# A helical minibinder at the surface of a Devosia protein

We began with a 91-residue minibinder set against the phosphatase-like domain-containing protein of the beta-lactamase hydrolase-like group from Devosia sp.

Target sequence, possibly a single domain: MELRKINADLSVSPQIDVMDVIKIKEAGFSTIVNNRPDGEEDDQPLWSDIEAEAKRVGLKFINLPVVNVAQTPEVVEQTGKVLNEAIEPVLLYCRSGTRCTQIWALTQINILPKEEILKTAFEAGYDLSRFLRDF

Starting binder: SDISNKLKVIRISMRLMEEQMEEGSVSEEELRGFLEFAEKQKRKVEEMRREMKREGAGSEEERELIEEQAELIFELNELMKKIEEEIRRMQ

Here is the predicted structure of the unmutated complex.
């Protein structure tokens, strides 16, 4: 389990497993958001199995799959609401954490300077320079 | 404002679609999805603009957003034309 910290309120992650969920709760998170559609890889856990474990241990689970990053305005809006309303840290996961970080960046676009968004993502391990190049 | 942010996200989405189309790897099915997406965003922007105009744009910021919405509606129409042309070329 490799959590990549964006800020005090948000971490992103590559694909998690059902066994990671209790560790996520113990690390102080309150919410897991899935950005990965089922069926991208043969041995990929179903998001519904992760959801079931999250509920069992008292975590909120929100399913916001991203197939194409070009078609994300609604996911961005919902993620922004989740981040604004959460009192405890939120975890977003997808395949590598990249889509999660792109979604976070879009929630910040009218709040933080572009250079700060790029630096924050880079320190978490994600290069968004091409994603935001024309912004 | 929330409205300003929504407009910026839509513009980024449009640019990413154009990049994928230019790269030449977008299927006809994906293009039809782009077309549906663009029309949905246009309808949302049109609705936001009508509501702001109905409530009366009192501030300069509100008037600028109403104009920006009109501009984005035009750009979405132009994007939909490009997508339709690309679909036609595949047939």
């Amino acid at each position: 389990m490799e959590l990549r910290k964006i800020n005090a309120d948000l971490s992103v992650s590559p694909q998690i497993d059902v066994m990671d969920v209790i560790k996520i709760k113990e690390a102080g998170f309150s919410t897991i958001v899935n950005n990965r559609p089922d069926g991208e890889e043969d041995d990929q856990p179903l998001w519904s199995d992760i959801e079931a474990e999250a509920k069992r241990v008292g975590l909120k689970f929100i399913n916001l799959p991203v197939v194409n990053v070009a078609q994300t305005p609604e996911v961005v809006e919902q993620t922004g609401k989740v981040l604004n309303e959460a009192i405890e840290p939120v975890l977003l996961y997808c395949r590598s954490g990249t889509r999660c970080t792109q979604i976070w960046a879009l929630t910040q676009i009218n709040i933080l300077p572009k250079e700060e968004i790029l630096k924050t993502a880079f320190e978490a391990g994600y290069d968004l320079s091409r994603f935001l190049r024309d912004f | 404002s929330d409205i300003s942010n929504k407009l910026k996200v839509i513009r980024i989405s449009m640019r990413l679609m154009e990049e994928q189309m230019e790269e030449g790897s977008v299927s006809e099915e994906e293009l039809r999805g782009f077309l549906e997406f663009a029309e949905k965003q246009k309808r949302k922007v049109e609705e936001m603009r009508r509501e702001m105009k109905r409530e009366g744009a009192g501030s300069e910021e509100e008037r600028e957003l109403i104009e920006e919405q009109a501009e984005l509606i035009f750009e979405l129409n132009e994007l939909m034309k490009k997508i339709e042309e690309e679909i036609r070329r595949m047939q």

The binder's first helix laid Val9, Ile12 and Leu16 against hydrophobic target residues, including Val76, Leu106 and Phe131. Its second helix met the target around Gln71, Pro73 and Glu74.

All the structures here, and all the gains, losses and neutral effects, are computational estimates rather than measurements. In each trial, replacements were made in the binder and compared with the parent, the best design up to that point.

## Trial 1

Q20W was computed to be strongly unfavorable. In the parent, Gln20 on the first helix hydrogen-bonded to the target's Asn68, but the variant could not be placed reliably. A bulky indole may be a poor substitute for a flexible amide beside this loop.

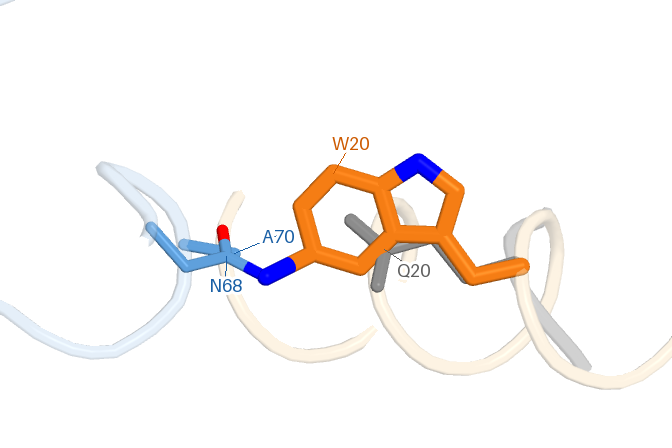
Q20W near Asn68 and Ala70, with the old side chain gray, the new one orange and target residues blue. Throughout, dashed lines are the polar contacts of just the one model drawn; only those that persist from model to model count as bonds in the text.

## Trial 2

E23S with F37W ranked lower. Glu23 had formed a salt bridge with the target's Arg130, while Phe37, on the second helix, rested on target Gln71 and Pro73. No dependable pose emerged, so either the missing charge or the larger ring could have been responsible.

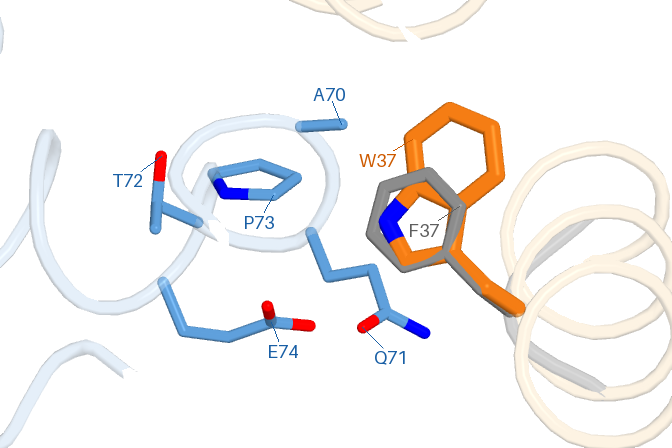
F37W beside target Gln71, Pro73 and Glu74.

## Trial 3

Q41G and K44R together brought a large predicted loss. Both original residues had engaged the target's Glu74, Gln41 through a hydrogen bond and Lys44 through a salt bridge. Arginine keeps the charge, whereas glycine removes the amide and tends to loosen a helix, but the uncertain pose left the cause open.

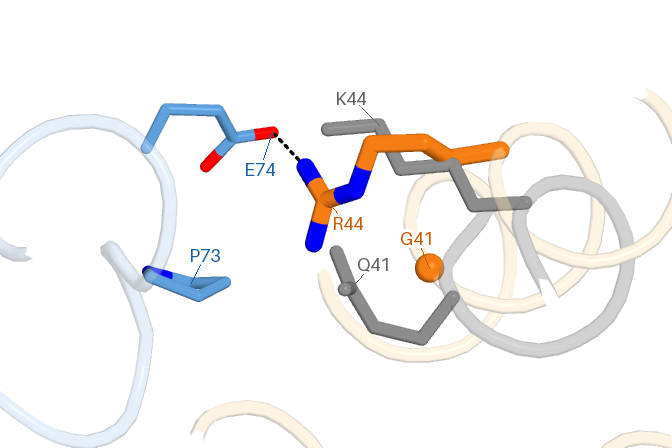
Q41G and K44R near target Pro73 and Glu74.

## Trial 4

S13K with L16W ranked far lower. Ser13 had hydrogen-bonded to the backbone of target Ala70, and Leu16 had nestled against Val69, Ala70 and Phe131. Both replacements added bulk, so crowding was plausible, although the model settled on no clear arrangement.

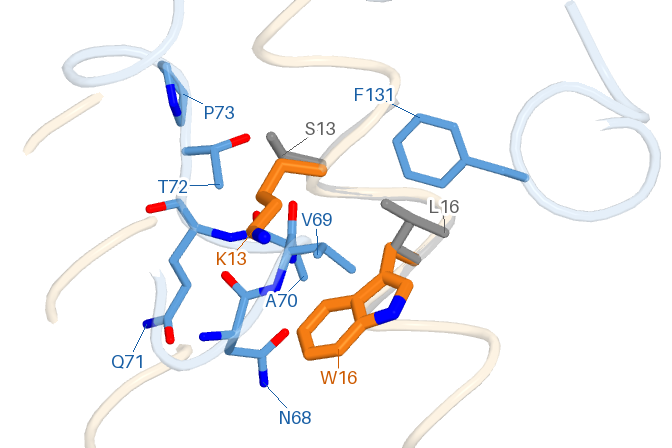
S13K and L16W laid onto the parent's pose, near target Val69, Ala70 and Phe131.

## Trial 5

The pairing of S13R and F34E was computed to be highly unfavorable. Arginine displaced the small hydroxyl that reached the target's Ala70 backbone, and glutamate put a charge where Phe34 had leaned on target Gln71. Either might have disturbed the fit along this loop, and the complex was too uncertain to tell.

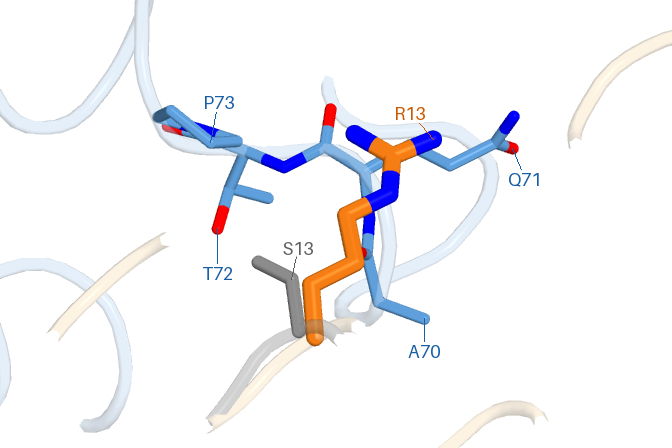
S13R laid onto the parent's pose, beside target Ala70, Gln71 and Pro73.

## Trial 6

K6I with A57P gave a predicted gain and became the parent. Lys6 had formed a salt bridge with target Glu77, which Ile6 only grazed, while the binder's Lys44 picked up a bridge to that glutamate. Position 57, in a loop, made no lasting target contact before or after.

Elsewhere, the binder's Arg15 lost its hydrogen bond to the Phe131 backbone, and Leu16 and Met17 lost some packing. Proline may have stiffened the loop, but the contacts did not explain the gain.

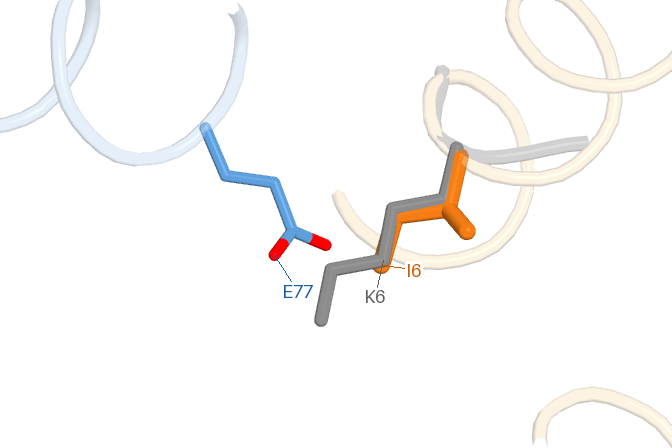
K6I next to target Glu77.

## Trial 7

I12F alone produced a large predicted loss. Ile12 had sat against the target's Leu106, Ile109 and Phe135, and the variant found no convincing placement. Since phenylalanine is also hydrophobic, the patch probably selected for size and shape as well.

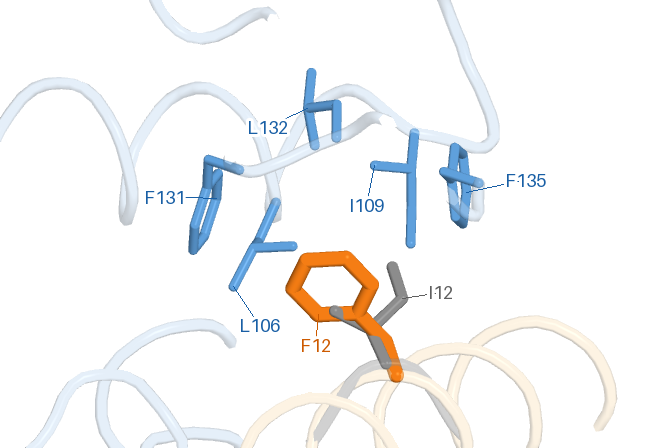
I12F among target Leu106, Ile109, Phe131 and Phe135.

## Trial 8

S13M with L16A ranked much lower. Methionine could not supply serine's hydrogen bond to the target's Ala70 backbone, and alanine offered less surface than leucine to Ala70 and Phe131. With no trustworthy pose, these remained possible explanations only.

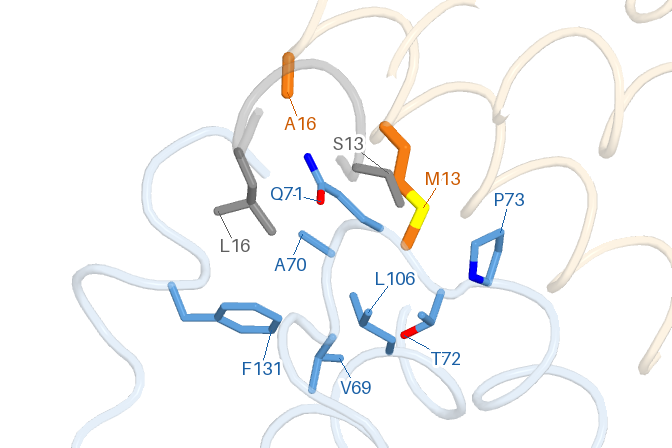
S13M and L16A near target Ala70, Pro73 and Phe131.

## Trial 9

For Q20M with K40R, the predicted loss was large, and the pose was unresolved. Lys40 had by now only brushed target Glu74, while Gln20 still hydrogen-bonded to Asn68. Methionine, like tryptophan earlier, lacked the amide, which suggested a role for that bond without clearing Arg40.

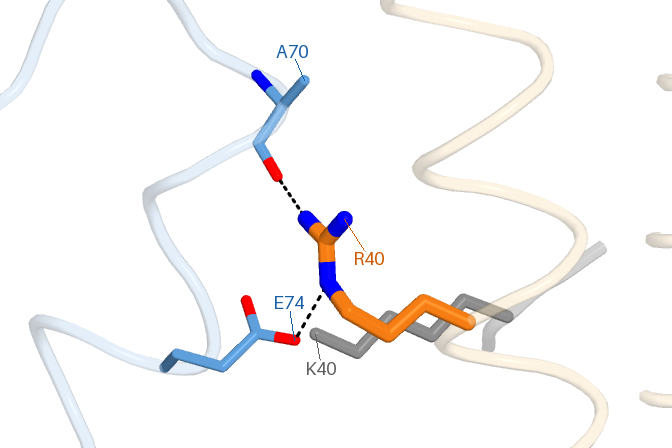
K40R with target Glu74 and Ala70.

## Trial 10

N5H with F37H was computed to be favorable, and both were carried forward. Asn5 had lain against target Asn110. His5 kept that contact, reached Thr107 and hydrogen-bonded to the Leu106 backbone, while His37 preserved phenylalanine's packing on Gln71 and Pro73.

An imidazole offers both a flat face and polar nitrogens, which may suit these partly polar surfaces. The new contacts belonged to His5, but neither replacement was tested alone.

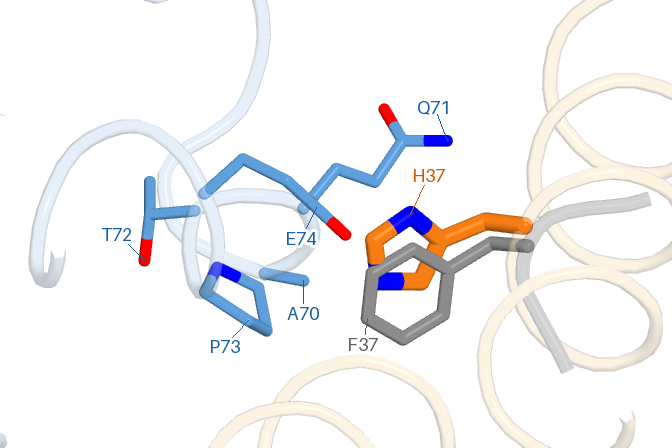
F37H against target Gln71 and Pro73.

## Trial 11

V9L with L16M ranked far below the parent. Val9 had fitted against target Pro73 and Val76, and Leu16 against Val69, Ala70 and Phe131. Both replacements preserved hydrophobic character, yet no reliable complex resulted, hinting that shape mattered at one or both sites.

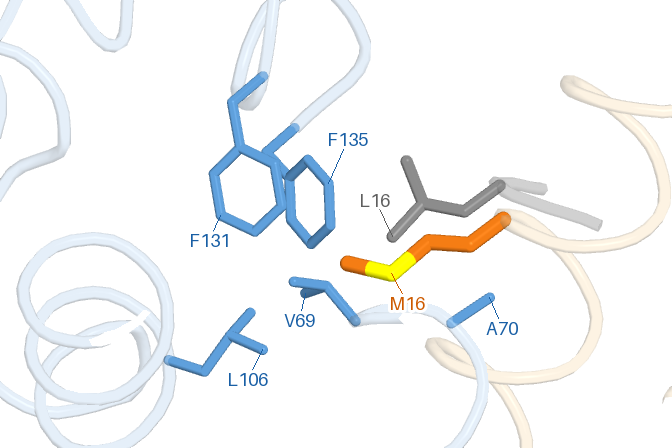
L16M near target Val69, Ala70 and Phe131.

## Trial 12

K40F ranked higher and was kept. Where lysine had scarcely reached the target's Glu74, phenylalanine packed against it. The ring may have covered the glutamate's aliphatic stem while the binder's Gln41 and Lys44 satisfied its carboxylate. This lone replacement showed that an acidic neighbor need not call for a basic side chain.

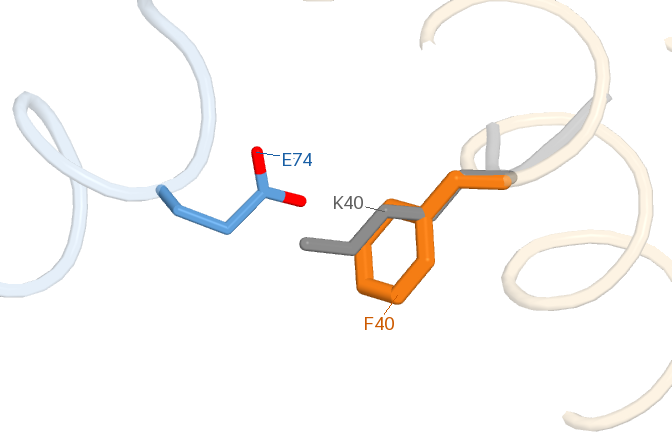
K40F beside target Glu74.

## Trial 13

K8G with I12A led to a predicted loss. Lys8 had packed against target Ile109 and Asn110 and hydrogen-bonded to the latter, whereas glycine hardly reached Asn110. Ala12 retained contact with Phe135 but let go of Leu106.

The binder's His5 also lost its backbone hydrogen bond and some packing. New contacts from Leu16 to target Phe135 and from Glu23 to Arg133 apparently could not compensate for the thinner interface.

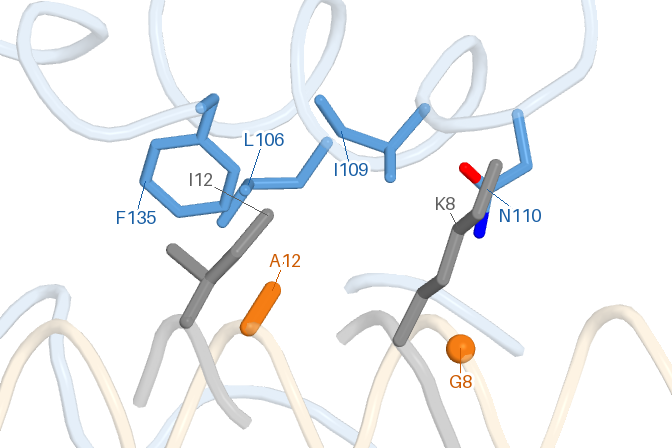
K8G and I12A facing target Leu106, Ile109, Asn110 and Phe135.

## Trial 14

L16P with K44L was computed to be very unfavorable, with no credible pose. Leu16 had covered target Ala70 and Phe131, and proline there risked kinking the first helix. Leucine at 44 could not reproduce lysine's salt bridges to target Glu74 and Glu77. Either change might have sufficed.

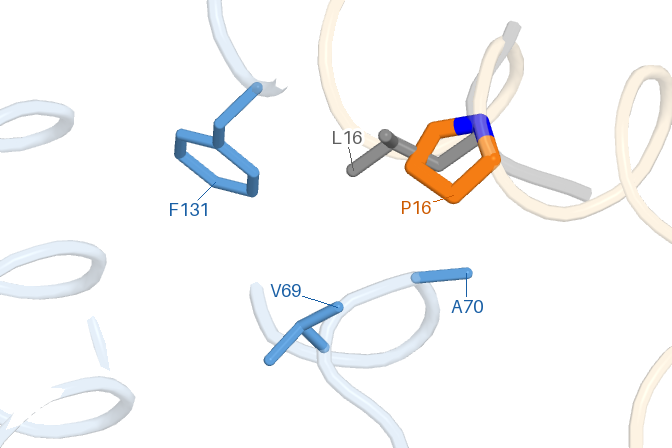
L16P laid onto the parent's pose, near target Val69, Ala70 and Phe131.

## Trial 15

E23R with Q41L ranked much lower. The salt bridge from Glu23 to target Arg130 gave way to neighboring positive charges. Leu41 still packed on target Pro73 but lacked glutamine's hydrogen bond to Glu74.

The binder's Arg15 regained its bond to the Phe131 backbone, while Ile6 lost its packing on Glu77. Repulsion and the missing amide were both plausible contributors to the decline.

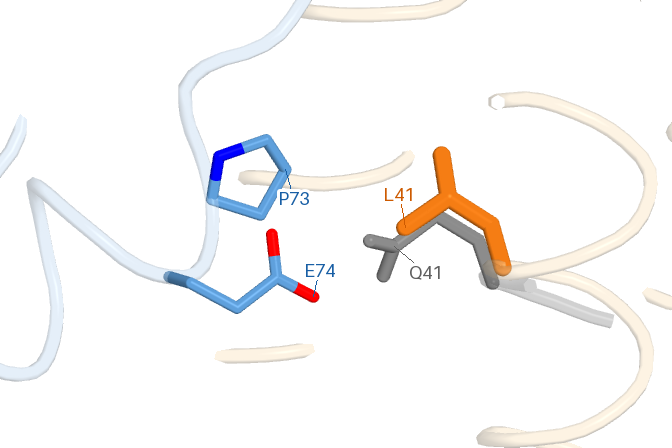
Q41L beside target Pro73 and Glu74.

## Trial 16

M17L with G33Q yielded a predicted gain and was adopted. Met17 had only skimmed target Ala70 and Gln71, whereas Leu17 packed against both. Gln33 kept the backbone hydrogen bond that glycine had made to Gln71.

The binder's Ile12 gained contact with target Ile109 as His5 lost it, and Phe34 drew away from Asn68. Closer packing by leucine and a steadier helix with glutamine could each have helped.

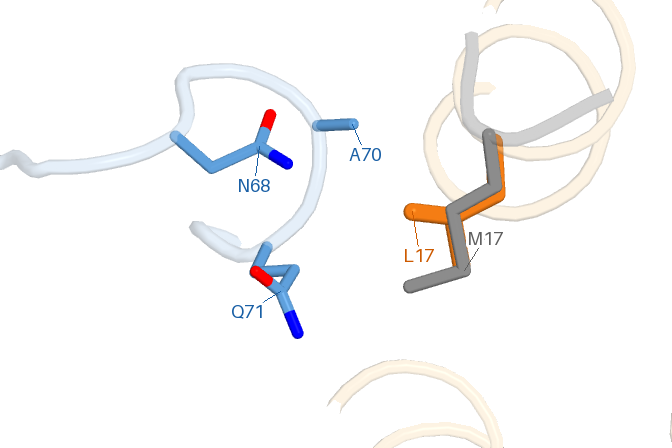
M17L near target Asn68, Ala70 and Gln71.

## The resulting design

The design from trial 16 was the best overall, ranking far above the start with a confidently predicted interface. It carried N5H, K6I, M17L, G33Q, F37H, K40F and A57P.

Final binder: SDISHILKVIRISMRLLEEQMEEGSVSEEELRQFLEHAEFQKRKVEEMRREMKREGPGSEEERELIEEQAELIFELNELMKKIEEEIRRMQ

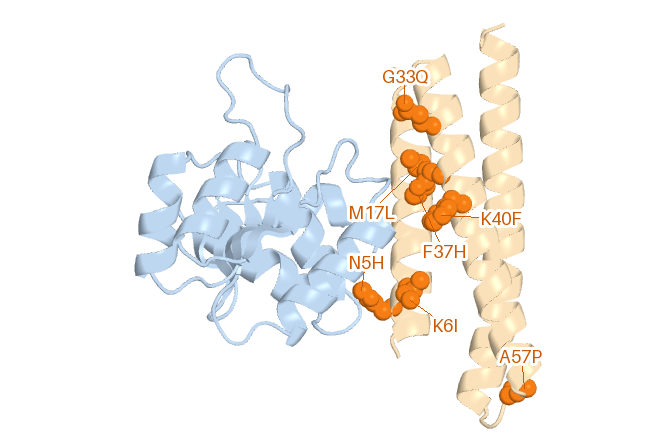
The final complex, with the target pale blue, the binder pale orange and side chains that differ from the start as orange spheres.

## What this target wants

The predictions favored a closely fitted aliphatic face on the binder's first helix: Val9 on target Pro73 and Val76, Ile12 on Leu106, Ile109 and Phe135, and Leu16 on Ala70 and Phe131. They also favored keeping small, polar Ser13 beside the Ala70 backbone. Every variant at these positions ranked lower, though only I12F was tested alone.

Around that face, the preferred designs matched the target's polar groups, with the binder's Gln20 on Asn68, Glu23 on Arg130, Gln41 on Glu74, and Lys44 on Glu74 and Glu77. The computed gains came around these anchors, most clearly from an aromatic ring at 40. Histidines at 5 and 37, Leu17 with Gln33, and Ile6 with Pro57 were favored as pairs.

The predictions argued against reshaping the central hydrophobic residues, enlarging position 13, stripping the amides at 20 and 41, or placing a positive charge opposite the target's Arg130.